# Tuning a minibinder against a CGNR zinc finger protein

The surface covered by this binder is mostly helical, with aromatic and aliphatic side chains bordered by polar residues and loops. It belongs to a CGNR zinc finger domain-containing protein from Dermacoccus nishinomiyaensis. The 66-residue minibinder lay against it with two helices.

Target sequence: MRDAYTWTLVGGDLALDLCNTRSWRGDPDRNIERLCSLTEYDSWREAVAQVHGTELPAVTNKAELARIHLLRDTVLQVLDARAGDREASGDATRRLFEMWMSTLSRCTVSNSVPMRLSIDPRRSTAASDELTLHCVEVLSGNLDLVRRCGLDECSWYFRDTTRNHSRRWCMADECGNRYRVRAYARRHK

Starting binder sequence: MTEKDFEEFEEYALEGAEKLFKLAQKQLKETDDPEEKERIRKSYVEALKTLGGIYQNIYQIYKKSQ

Backbone model:
Amino acid sequence: MRDAYTWTLVGGDLALDLCNTRSWRGDPDRNIERLCSLTEYDSWREAVAQVHGTELPAVTNKAELARIHLLRDTVLQVLDARAGDREASGDATRRLFEMWMSTLSRCTVSNSVPMRLSIDPRRSTAASDELTLHCVEVLSGNLDLVRRCGLDECSWYFRDTTRNHSRRWCMADECGNRYRVRAYARRHK
Amino acid sequence: MTEKDFEEFEEYALEGAEKLFKLAQKQLKETDDPEEKERIRKSYVEALKTLGGIYQNIYQIYKKSQ
């Protein structure tokens, strides 16, 4: 239901759900930026809170939303290169490190258990800083568990935690069904 | 990924490591509390592990493209 009014978060990780705010990247005619306004960001972060339990900071200006888009697109460039869909870019890796180091320069150490880098939620960069830490954590981990949806035009990513590494679709009853319907149509042309 | 692209990435990773150590030194000088010092050190241990994890994953992308 990715084209509906509500957010369907199926990535299994906050950073992957950020990546999935662009839909149908494998189909130029259907490519959609769903994170298209401050209102849509607010709707998305409410879904993030419900699914992940993470209270993301508000975004109050378009410059911060643009930083979030740049972060997401940088992460996507790395993931797509790993999947074989594009060549890795020195520019993407440079941007990733620049964003990470910039975020770290604004962090303090929290008193929480477990200890975390803490971001002042009142800063205008608070949302993009928080998201940068989540994205860097995913990109530093076991990327064998991060899989691309089996429907080529979909382009979504998810963390596959199934026992046999058997999950092929971001949503079996949507992308899996689209694949099966298309395969049937090709056989009966 | 070209070797030149990967070498540029390695320069950025080195710069990142240097910035992490400088930030840690600055924060440690700002406190005398042993528990705060331990929290700061543990947080930078985790940041260095993160840097290593990113390096490993980019290295694998580079290696696969060769």

All structures and binding outcomes here were computed, and none was measured. Each trial mutated the parent sequence, meaning the best design up to that point, and was compared with it. Below, residues numbered up to 66 are the binder's, and higher numbers are the target's.

## Trial 1: Gly16→Ser + Ile54→Leu

With Gly16→Ser + Ile54→Leu, the design was predicted to bind more tightly. In the binder's first helix, Gly16 had only grazed target Met101, whereas serine packed against both Met101 and Phe97. In the second helix, Leu54 kept isoleucine's contacts with target Phe97, Trp100 and Ser140 and added Leu139. Binder Leu20 lost target Leu104.

Fuller coverage of this hydrophobic patch may explain the gain, though neither mutation was tested alone. Both entered the parent sequence.

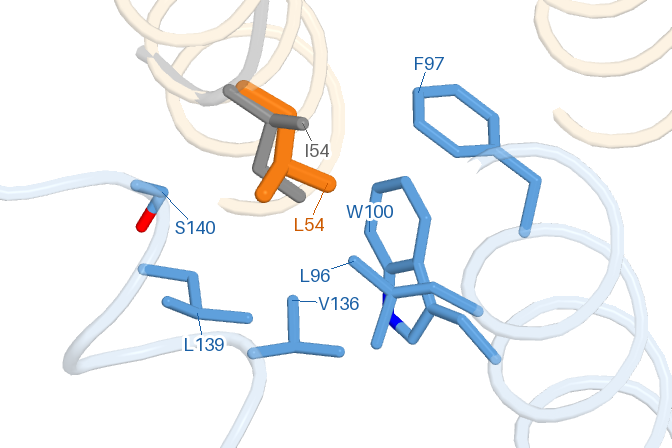
Ile54→Leu, with the old side chain in gray, the new one in orange, and target residues including Phe97, Trp100 and Leu139 in blue. Only one of the repeated predictions is pictured each time, with dashes for its possible hydrogen bonds; some don't hold up in repeat predictions, and the text doesn't count them.

## Trial 2: Phe9→Tyr + Ile58→Met

Phe9→Tyr + Ile58→Met gave a variant predicted to bind much more weakly. Tyr9 met the same target residues as phenylalanine, Thr93 and Phe97, while Met58 kept Thr93 and also reached Val78. These contacts do not explain the drop, although burying a hydroxyl or ordering a flexible methionine can be costly. Neither mutation was kept.

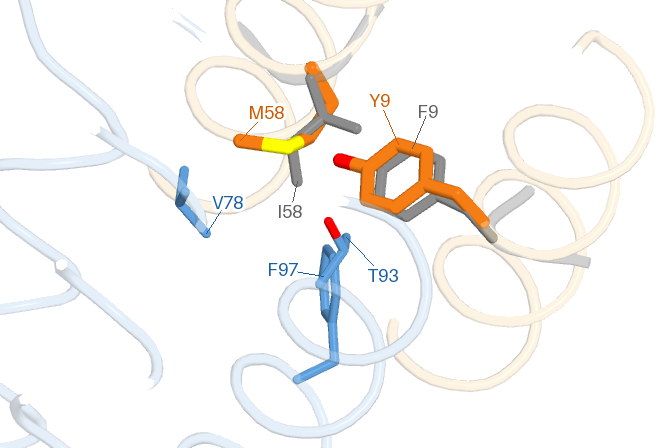
Phe9→Tyr + Ile58→Met beside target Val78, Thr93 and Phe97.

## Trial 3: Leu20→Ala + Lys64→Gly

The Leu20→Ala + Lys64→Gly variant was predicted to bind far more weakly and was discarded. Alanine could not hold leucine's contact with target Met101, and nearby binder Leu23 lost Leu104. Gly64 gave up only a faint contact with target Arg82, while binder Asp5 gained Gly90. Thinner hydrophobic packing is a plausible cause, but glycine may also have loosened the end of the second helix.

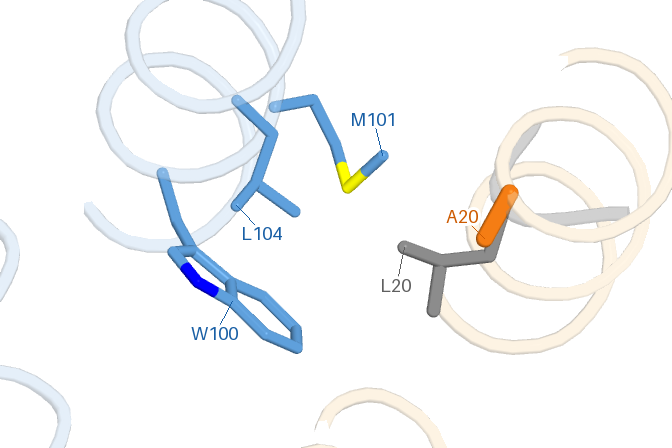
Leu20→Ala near target Trp100, Met101 and Leu104.

## Trial 4: Met1→Lys

Met1→Lys left predicted binding about the same. The terminal methionine had rested on target Ala88, and lysine found no lasting partner. Elsewhere, binder Ile58 reached target Phe97, and binder Tyr62 met Ala88 and hydrogen-bonded to Thr93, perhaps offsetting the loss. The parent sequence kept Met1.

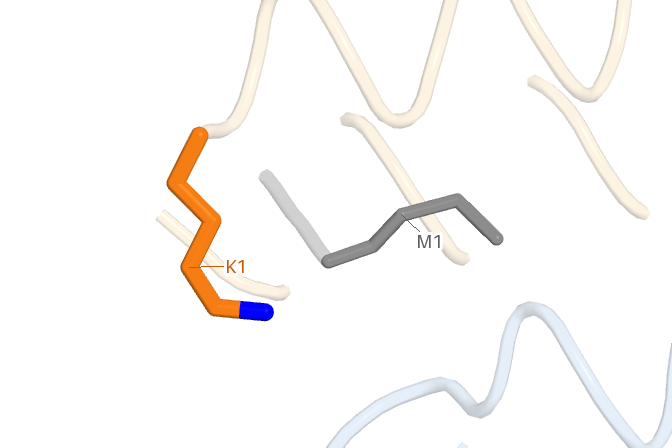
Met1→Lys, with the old binder overlaid on the new pose and no target residue near enough to draw.

## Trial 5: Ile61→Arg

After Ile61→Arg, the design was predicted to bind much more weakly. Ile61, late in the second helix, had packed against target Ala81 and Arg82. The variant could not be placed reliably, so its contacts are unknown. A positive charge beside Arg82 may have turned useful packing into repulsion. Isoleucine stayed.

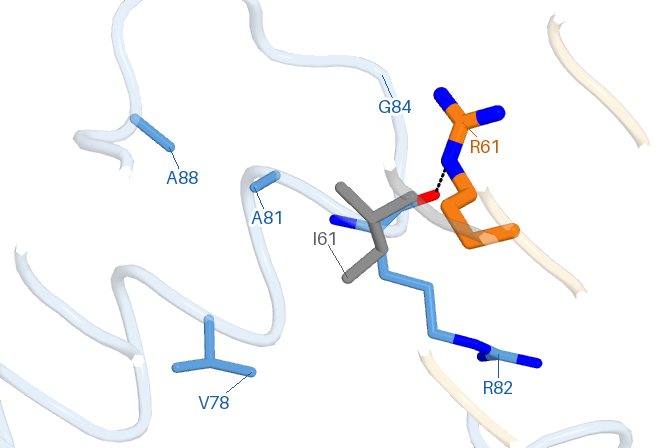
Ile61→Arg with target residues including Val78, Ala81 and Arg82.

## Trial 6: Leu51→Tyr + Asn57→Leu

The Leu51→Tyr + Asn57→Leu design was predicted to bind about as tightly as the parent sequence, which was retained. Tyr51 covered target Phe97 and Trp100, as leucine had. Asn57 had hydrogen-bonded to the backbone of target Leu139 and Gly141 and touched Leu143. Leu57 gave up those bonds, kept Leu143 and packed against Val78, Arg82 and Leu139.

Binder Thr50 also gained target Val136, while Met1 lost Ala88 and Leu20 lost Met101. The new packing may have roughly balanced the losses.

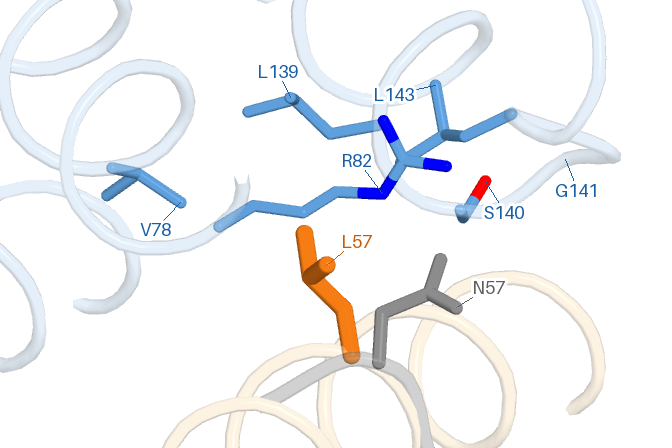
Asn57→Leu among target Val78, Arg82, Leu139, Gly141 and Leu143.

## Trial 7: Gly53→Ala + Ile58→Tyr

Gly53→Ala + Ile58→Tyr produced a design predicted to bind more weakly. Ala53 settled against target Ser140, which glycine had only brushed. Tyr58 kept target Thr93, added a hydrogen bond to it and reached Val78, and binder Arg39 gained Val109. The added contacts leave the decline unexplained, a reminder that more contact need not mean a better fit. The pair was dropped.

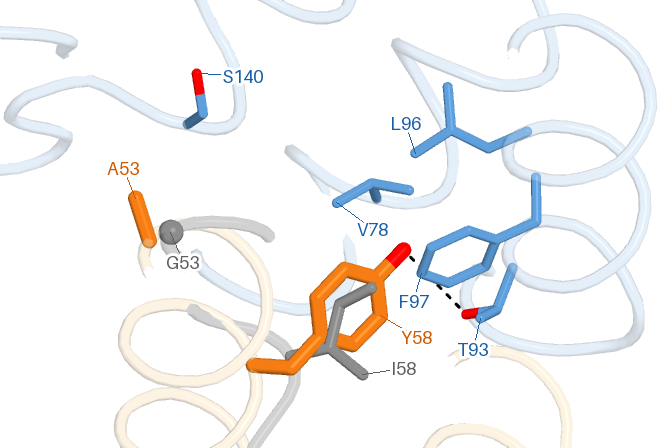
Gly53→Ala + Ile58→Tyr near target Val78, Thr93 and Ser140.

## Trial 8: Leu20→Phe + Gln27→Met

Carrying Leu20→Phe + Gln27→Met, the binder was predicted to bind far more weakly. Phe20 lay against target Leu104 instead of Met101, and Met27 lost glutamine's light touch on Cys107 and Val109. Binder Ser16 lost target Phe97, Lys19 lost Met101 and Met1 lost Ala88, although Asp5 gained Gly90 and Ala13 gained Phe97.

The bulky ring may have shifted the first helix, but its effect cannot be separated from that of Met27. Neither was carried forward.

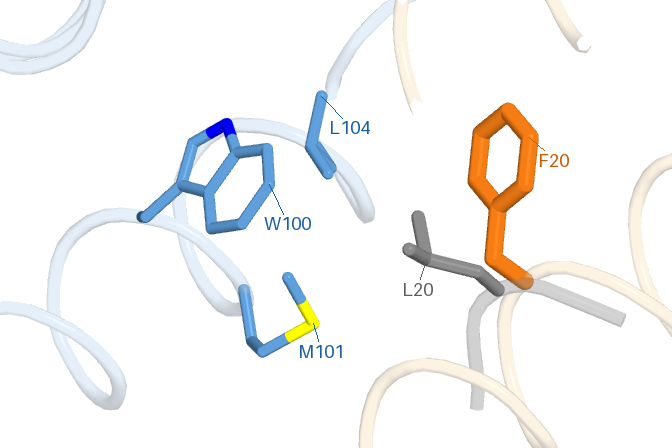
Leu20→Phe beside target Trp100, Met101 and Leu104.

## Trial 9: Arg39→Lys + Leu51→Ile

The Arg39→Lys + Leu51→Ile variant was predicted to bind more weakly and was set aside. Lys39 still touched Met115 in a target loop but lacked arginine's hydrogen bond to Asn111. Ile51 kept target Trp100 and lost Phe97. New contacts from binder Asp5, Ala13 and Leu20, to Gly90, Phe97 and Leu104 respectively, apparently did not compensate. Even conservative swaps alter a side chain's reach and shape.

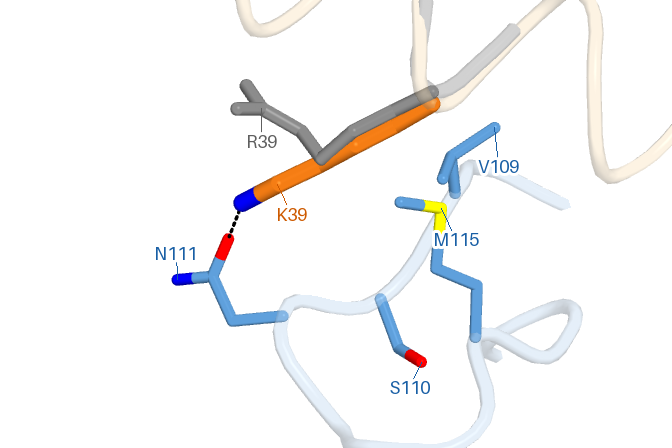
Arg39→Lys next to target Val109, Ser110, Asn111 and Met115.

## Trial 10: Ala13→Gln + Leu20→Ala

With Ala13→Gln + Leu20→Ala, the design was predicted to bind much more weakly and was rejected. Gln13, like alanine, only skimmed target Phe97. Ala20 lost target Met101, Leu23 lost Leu104 and Leu51 lost Phe97, while binder Asp5 gained Gly90 and Tyr12 gained a hydrogen bond to Glu98. The resemblance to trial 3 points to Leu20→Ala, though it was never tried alone.

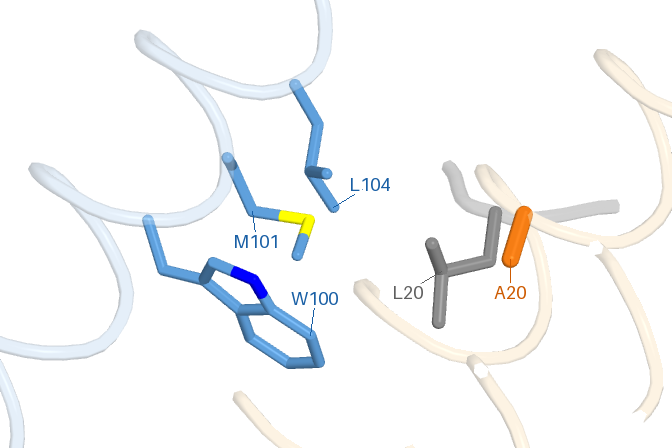
Leu20→Ala with target Trp100, Met101 and Leu104.

## Trial 11: Tyr12→Asp + Glu36→Gln

Tyr12→Asp + Glu36→Gln yielded a design predicted to bind more tightly. Tyr12 had lain against target Phe97 and Glu98, hydrogen-bonding to the latter's backbone. Asp12 kept Phe97 and packed against Arg94, forming a salt bridge with it. In the second helix, Glu36 had lacked a steady partner, but Gln36, whose amide can donate a hydrogen bond, bonded to the backbone of target Val109.

Binder Ala13 and Ser43 also gained target Phe97 and Met115, respectively. Either new polar interaction could have helped, and both mutations joined the parent sequence.

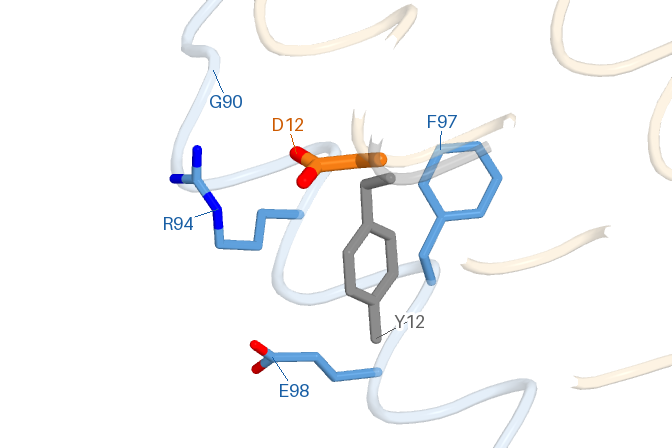
Tyr12→Asp near target Arg94, Phe97 and Glu98.

## Trial 12: Leu51→Ile + Leu54→Gln

The Leu51→Ile + Leu54→Gln variant was predicted to bind far more weakly. Between them, the two leucines had covered target Phe97, Trp100, Leu139 and Ser140. No trustworthy arrangement emerged for the new complex. A polar amide probably suited this greasy patch poorly, and Ile51 had already appeared in a weaker design. Both leucines stayed.

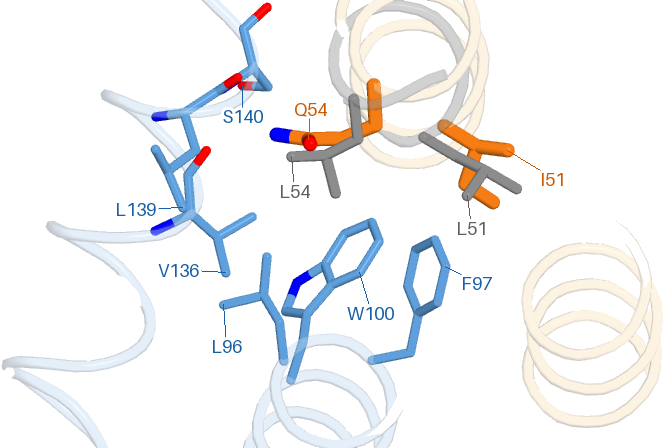
Leu51→Ile + Leu54→Gln, overlaid on the earlier design's pose, near target Phe97, Trp100, Leu139 and Ser140.

## Trial 13: Lys42→His + Leu54→Ala

Following Lys42→His + Leu54→Ala, the binder was predicted to bind much more weakly. His42 packed against target Met115, which lysine had hardly reached. Ala54 touched target Phe97 and Ser140 but lost Trp100 and Leu139. Binder Asp12 and Ala13 also lost Phe97, and Ser43 lost Met115. Alanine probably left the hydrophobic patch underfilled, and the pair was not kept.

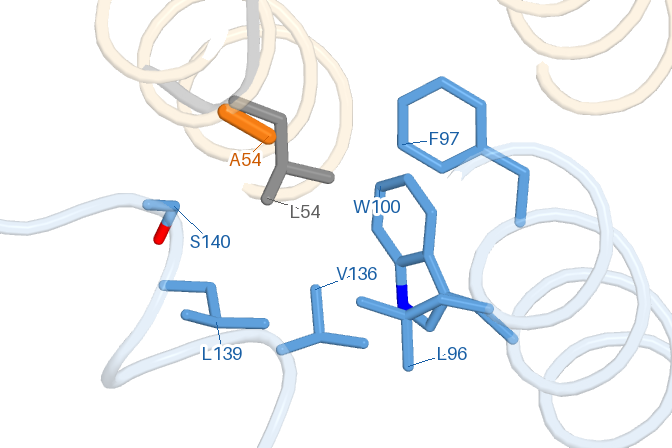
Leu54→Ala among target Phe97, Trp100, Leu139 and Ser140.

## Trial 14: Thr50→Lys

With Thr50→Lys, the design was predicted to bind more tightly. Threonine, midway along the second helix, had touched only target Trp100. Lysine kept that contact, extended to Val136 and Ser140, and formed a salt bridge with Glu137. Its long hydrocarbon stem and charged tip seem well matched to a hydrophobic patch with an acidic edge.

Binder Gln27 lost its hydrogen bond to the backbone of target Cys107, apparently an affordable cost. Lys50 entered the parent sequence.

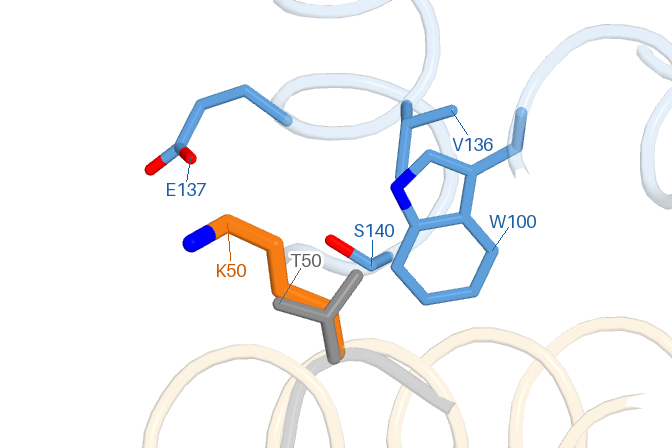
Thr50→Lys with target Trp100, Val136, Glu137 and Ser140.

## Trial 15: Leu54→Lys + Ile58→Leu

The Leu54→Lys + Ile58→Leu design was predicted to bind far more weakly and was discarded. The binder adopted a different pose. Lys54 kept target Trp100 and Ser140, exchanged Leu139 for Val136 and formed a salt bridge with Glu137. Leu58 left Thr93 for Phe97, Trp100, Val136, Leu139 and Ser140.

Leu58 thus occupied much of Leu54's former site, suggesting that the helix moved to avoid burying a charge. A salt bridge may be worth little if the interface must rearrange to make it.

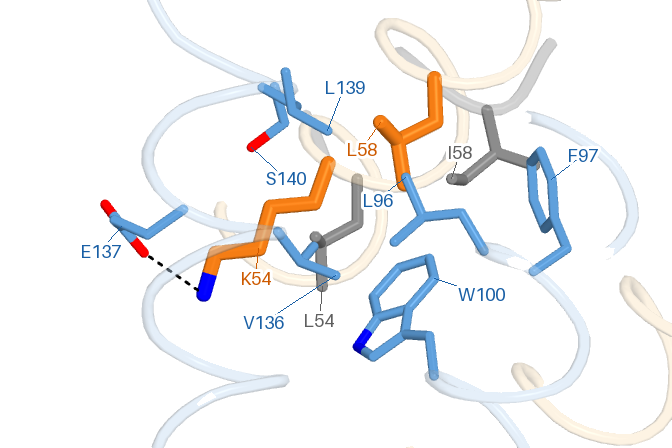
Leu54→Lys + Ile58→Leu, with the old binder overlaid on the new pose, near target Phe97, Trp100, Glu137 and Leu139.

## Trial 16: Ala47→Leu + Asn57→Asp

Ala47→Leu + Asn57→Asp led to a variant predicted to bind much more weakly. Ala47 had grazed target Trp100, whereas leucine reached Leu104 and Met115. Asp57 lost the hydrogen bonds to the backbone of target Leu139 and Gly141 and only brushed Leu139 and Leu143. Binder Leu54 gained Phe97, but Asp12 lost it and Ser43 lost Val109.

Aspartate can neither donate hydrogen bonds like asparagine nor pack like the leucine of trial 6, which may explain the drop. Crowding by Leu47 is also possible. Neither mutation was retained.

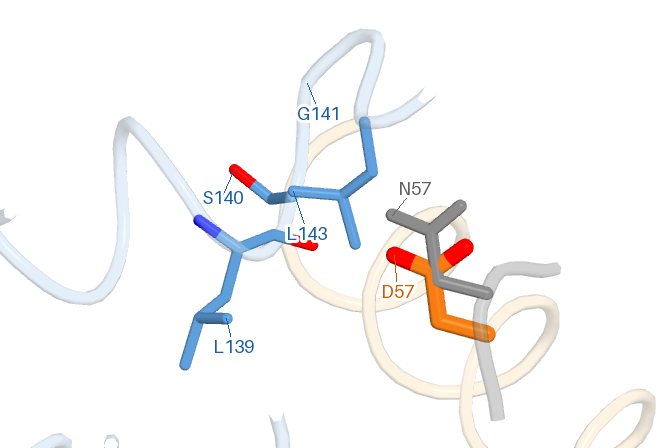
Asn57→Asp beside target Leu139, Ser140, Gly141 and Leu143.

## Trial 17: Ser65→Gln

Predicted binding was essentially unchanged by Ser65→Gln. Serine had no stable target contact, while glutamine hydrogen-bonded to the backbone of target Ala81, Arg86 and Ala88 and touched Glu87. Binder Met1 added a backbone hydrogen bond with Ala88. Such bonds near the chain ends may merely replace bonds to water. Ser65 remained.

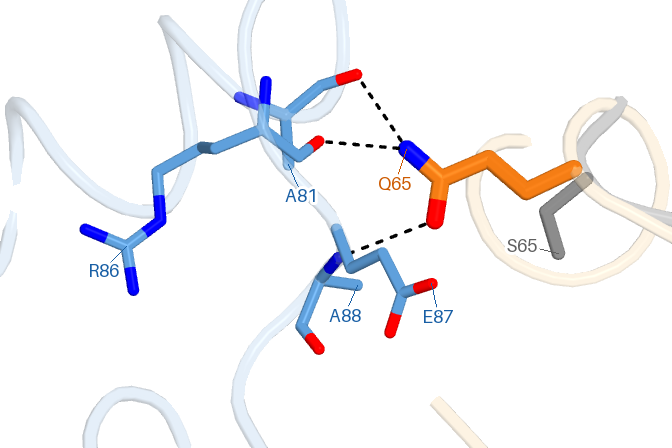
Ser65→Gln near target Ala81, Arg86, Glu87 and Ala88.

## Trial 18: Ala13→Val + Leu20→Ile

The Ala13→Val + Leu20→Ile variant was predicted to bind about as well as the parent sequence and did not replace it. Val13 still met target Phe97, Ile20 still met Met101, and binder Leu54 gained Phe97. Unlike alanine or phenylalanine, isoleucine preserved the Met101 contact from position 20, which may be why it was tolerated.

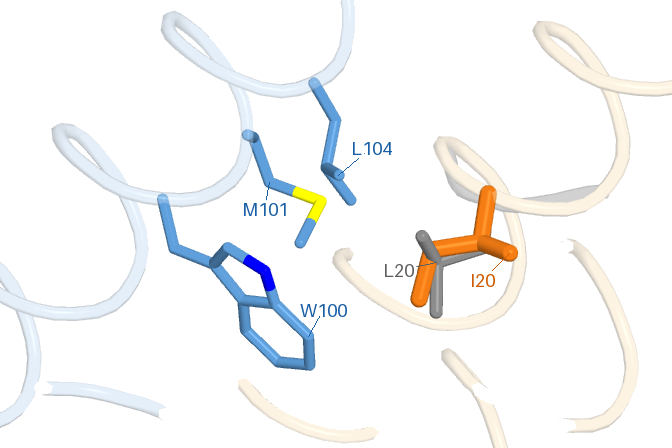
Leu20→Ile next to target Trp100, Met101 and Leu104.

## The resulting design

The best design came from trial 14 and was predicted to bind much more tightly than the starting binder, with a confidently modelled interface. It carried Tyr12→Asp + Gly16→Ser + Glu36→Gln + Thr50→Lys + Ile54→Leu.

Final binder sequence: MTEKDFEEFEEDALESAEKLFKLAQKQLKETDDPEQKERIRKSYVEALKKLGGLYQNIYQIYKKSQ

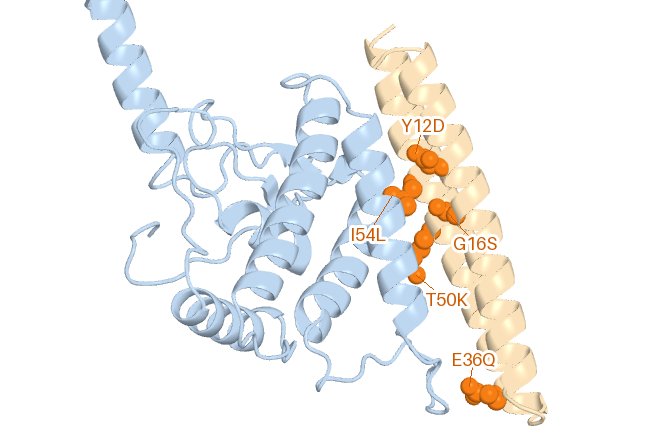
The whole final complex, with the target in pale blue, the binder in pale orange and side chains that differ from the start as orange spheres.

## What this target wants from a binder

The predictions favored medium-sized hydrophobic side chains over target Phe97, Trp100, Met101 and Leu139: leucine at binder positions 51 and 54, and leucine or isoleucine at 20, supported by Phe9 and a small Ser16. Binder Ile58 and Ile61 extended the packing to target Thr93, Ala81 and Arg82.

Around that core, they favored complementary polar groups. Binder Lys50 faced target Glu137, Asp12 faced Arg94, and Gln36, Arg39 and Asn57 hydrogen-bonded to the target's backbone. Among the gains, only that of Lys50 was isolated.

The predictions argued against arginine at 61. With less certainty, because the mutations came in pairs, they also disfavored small, polar or charged residues at 54, alanine or phenylalanine at 20, isoleucine at 51, aspartate at 57, and methionine, tyrosine or leucine at 58. Overall, they favored keeping the hydrophobic core snug and placing matching charges and hydrogen-bond donors at its edge.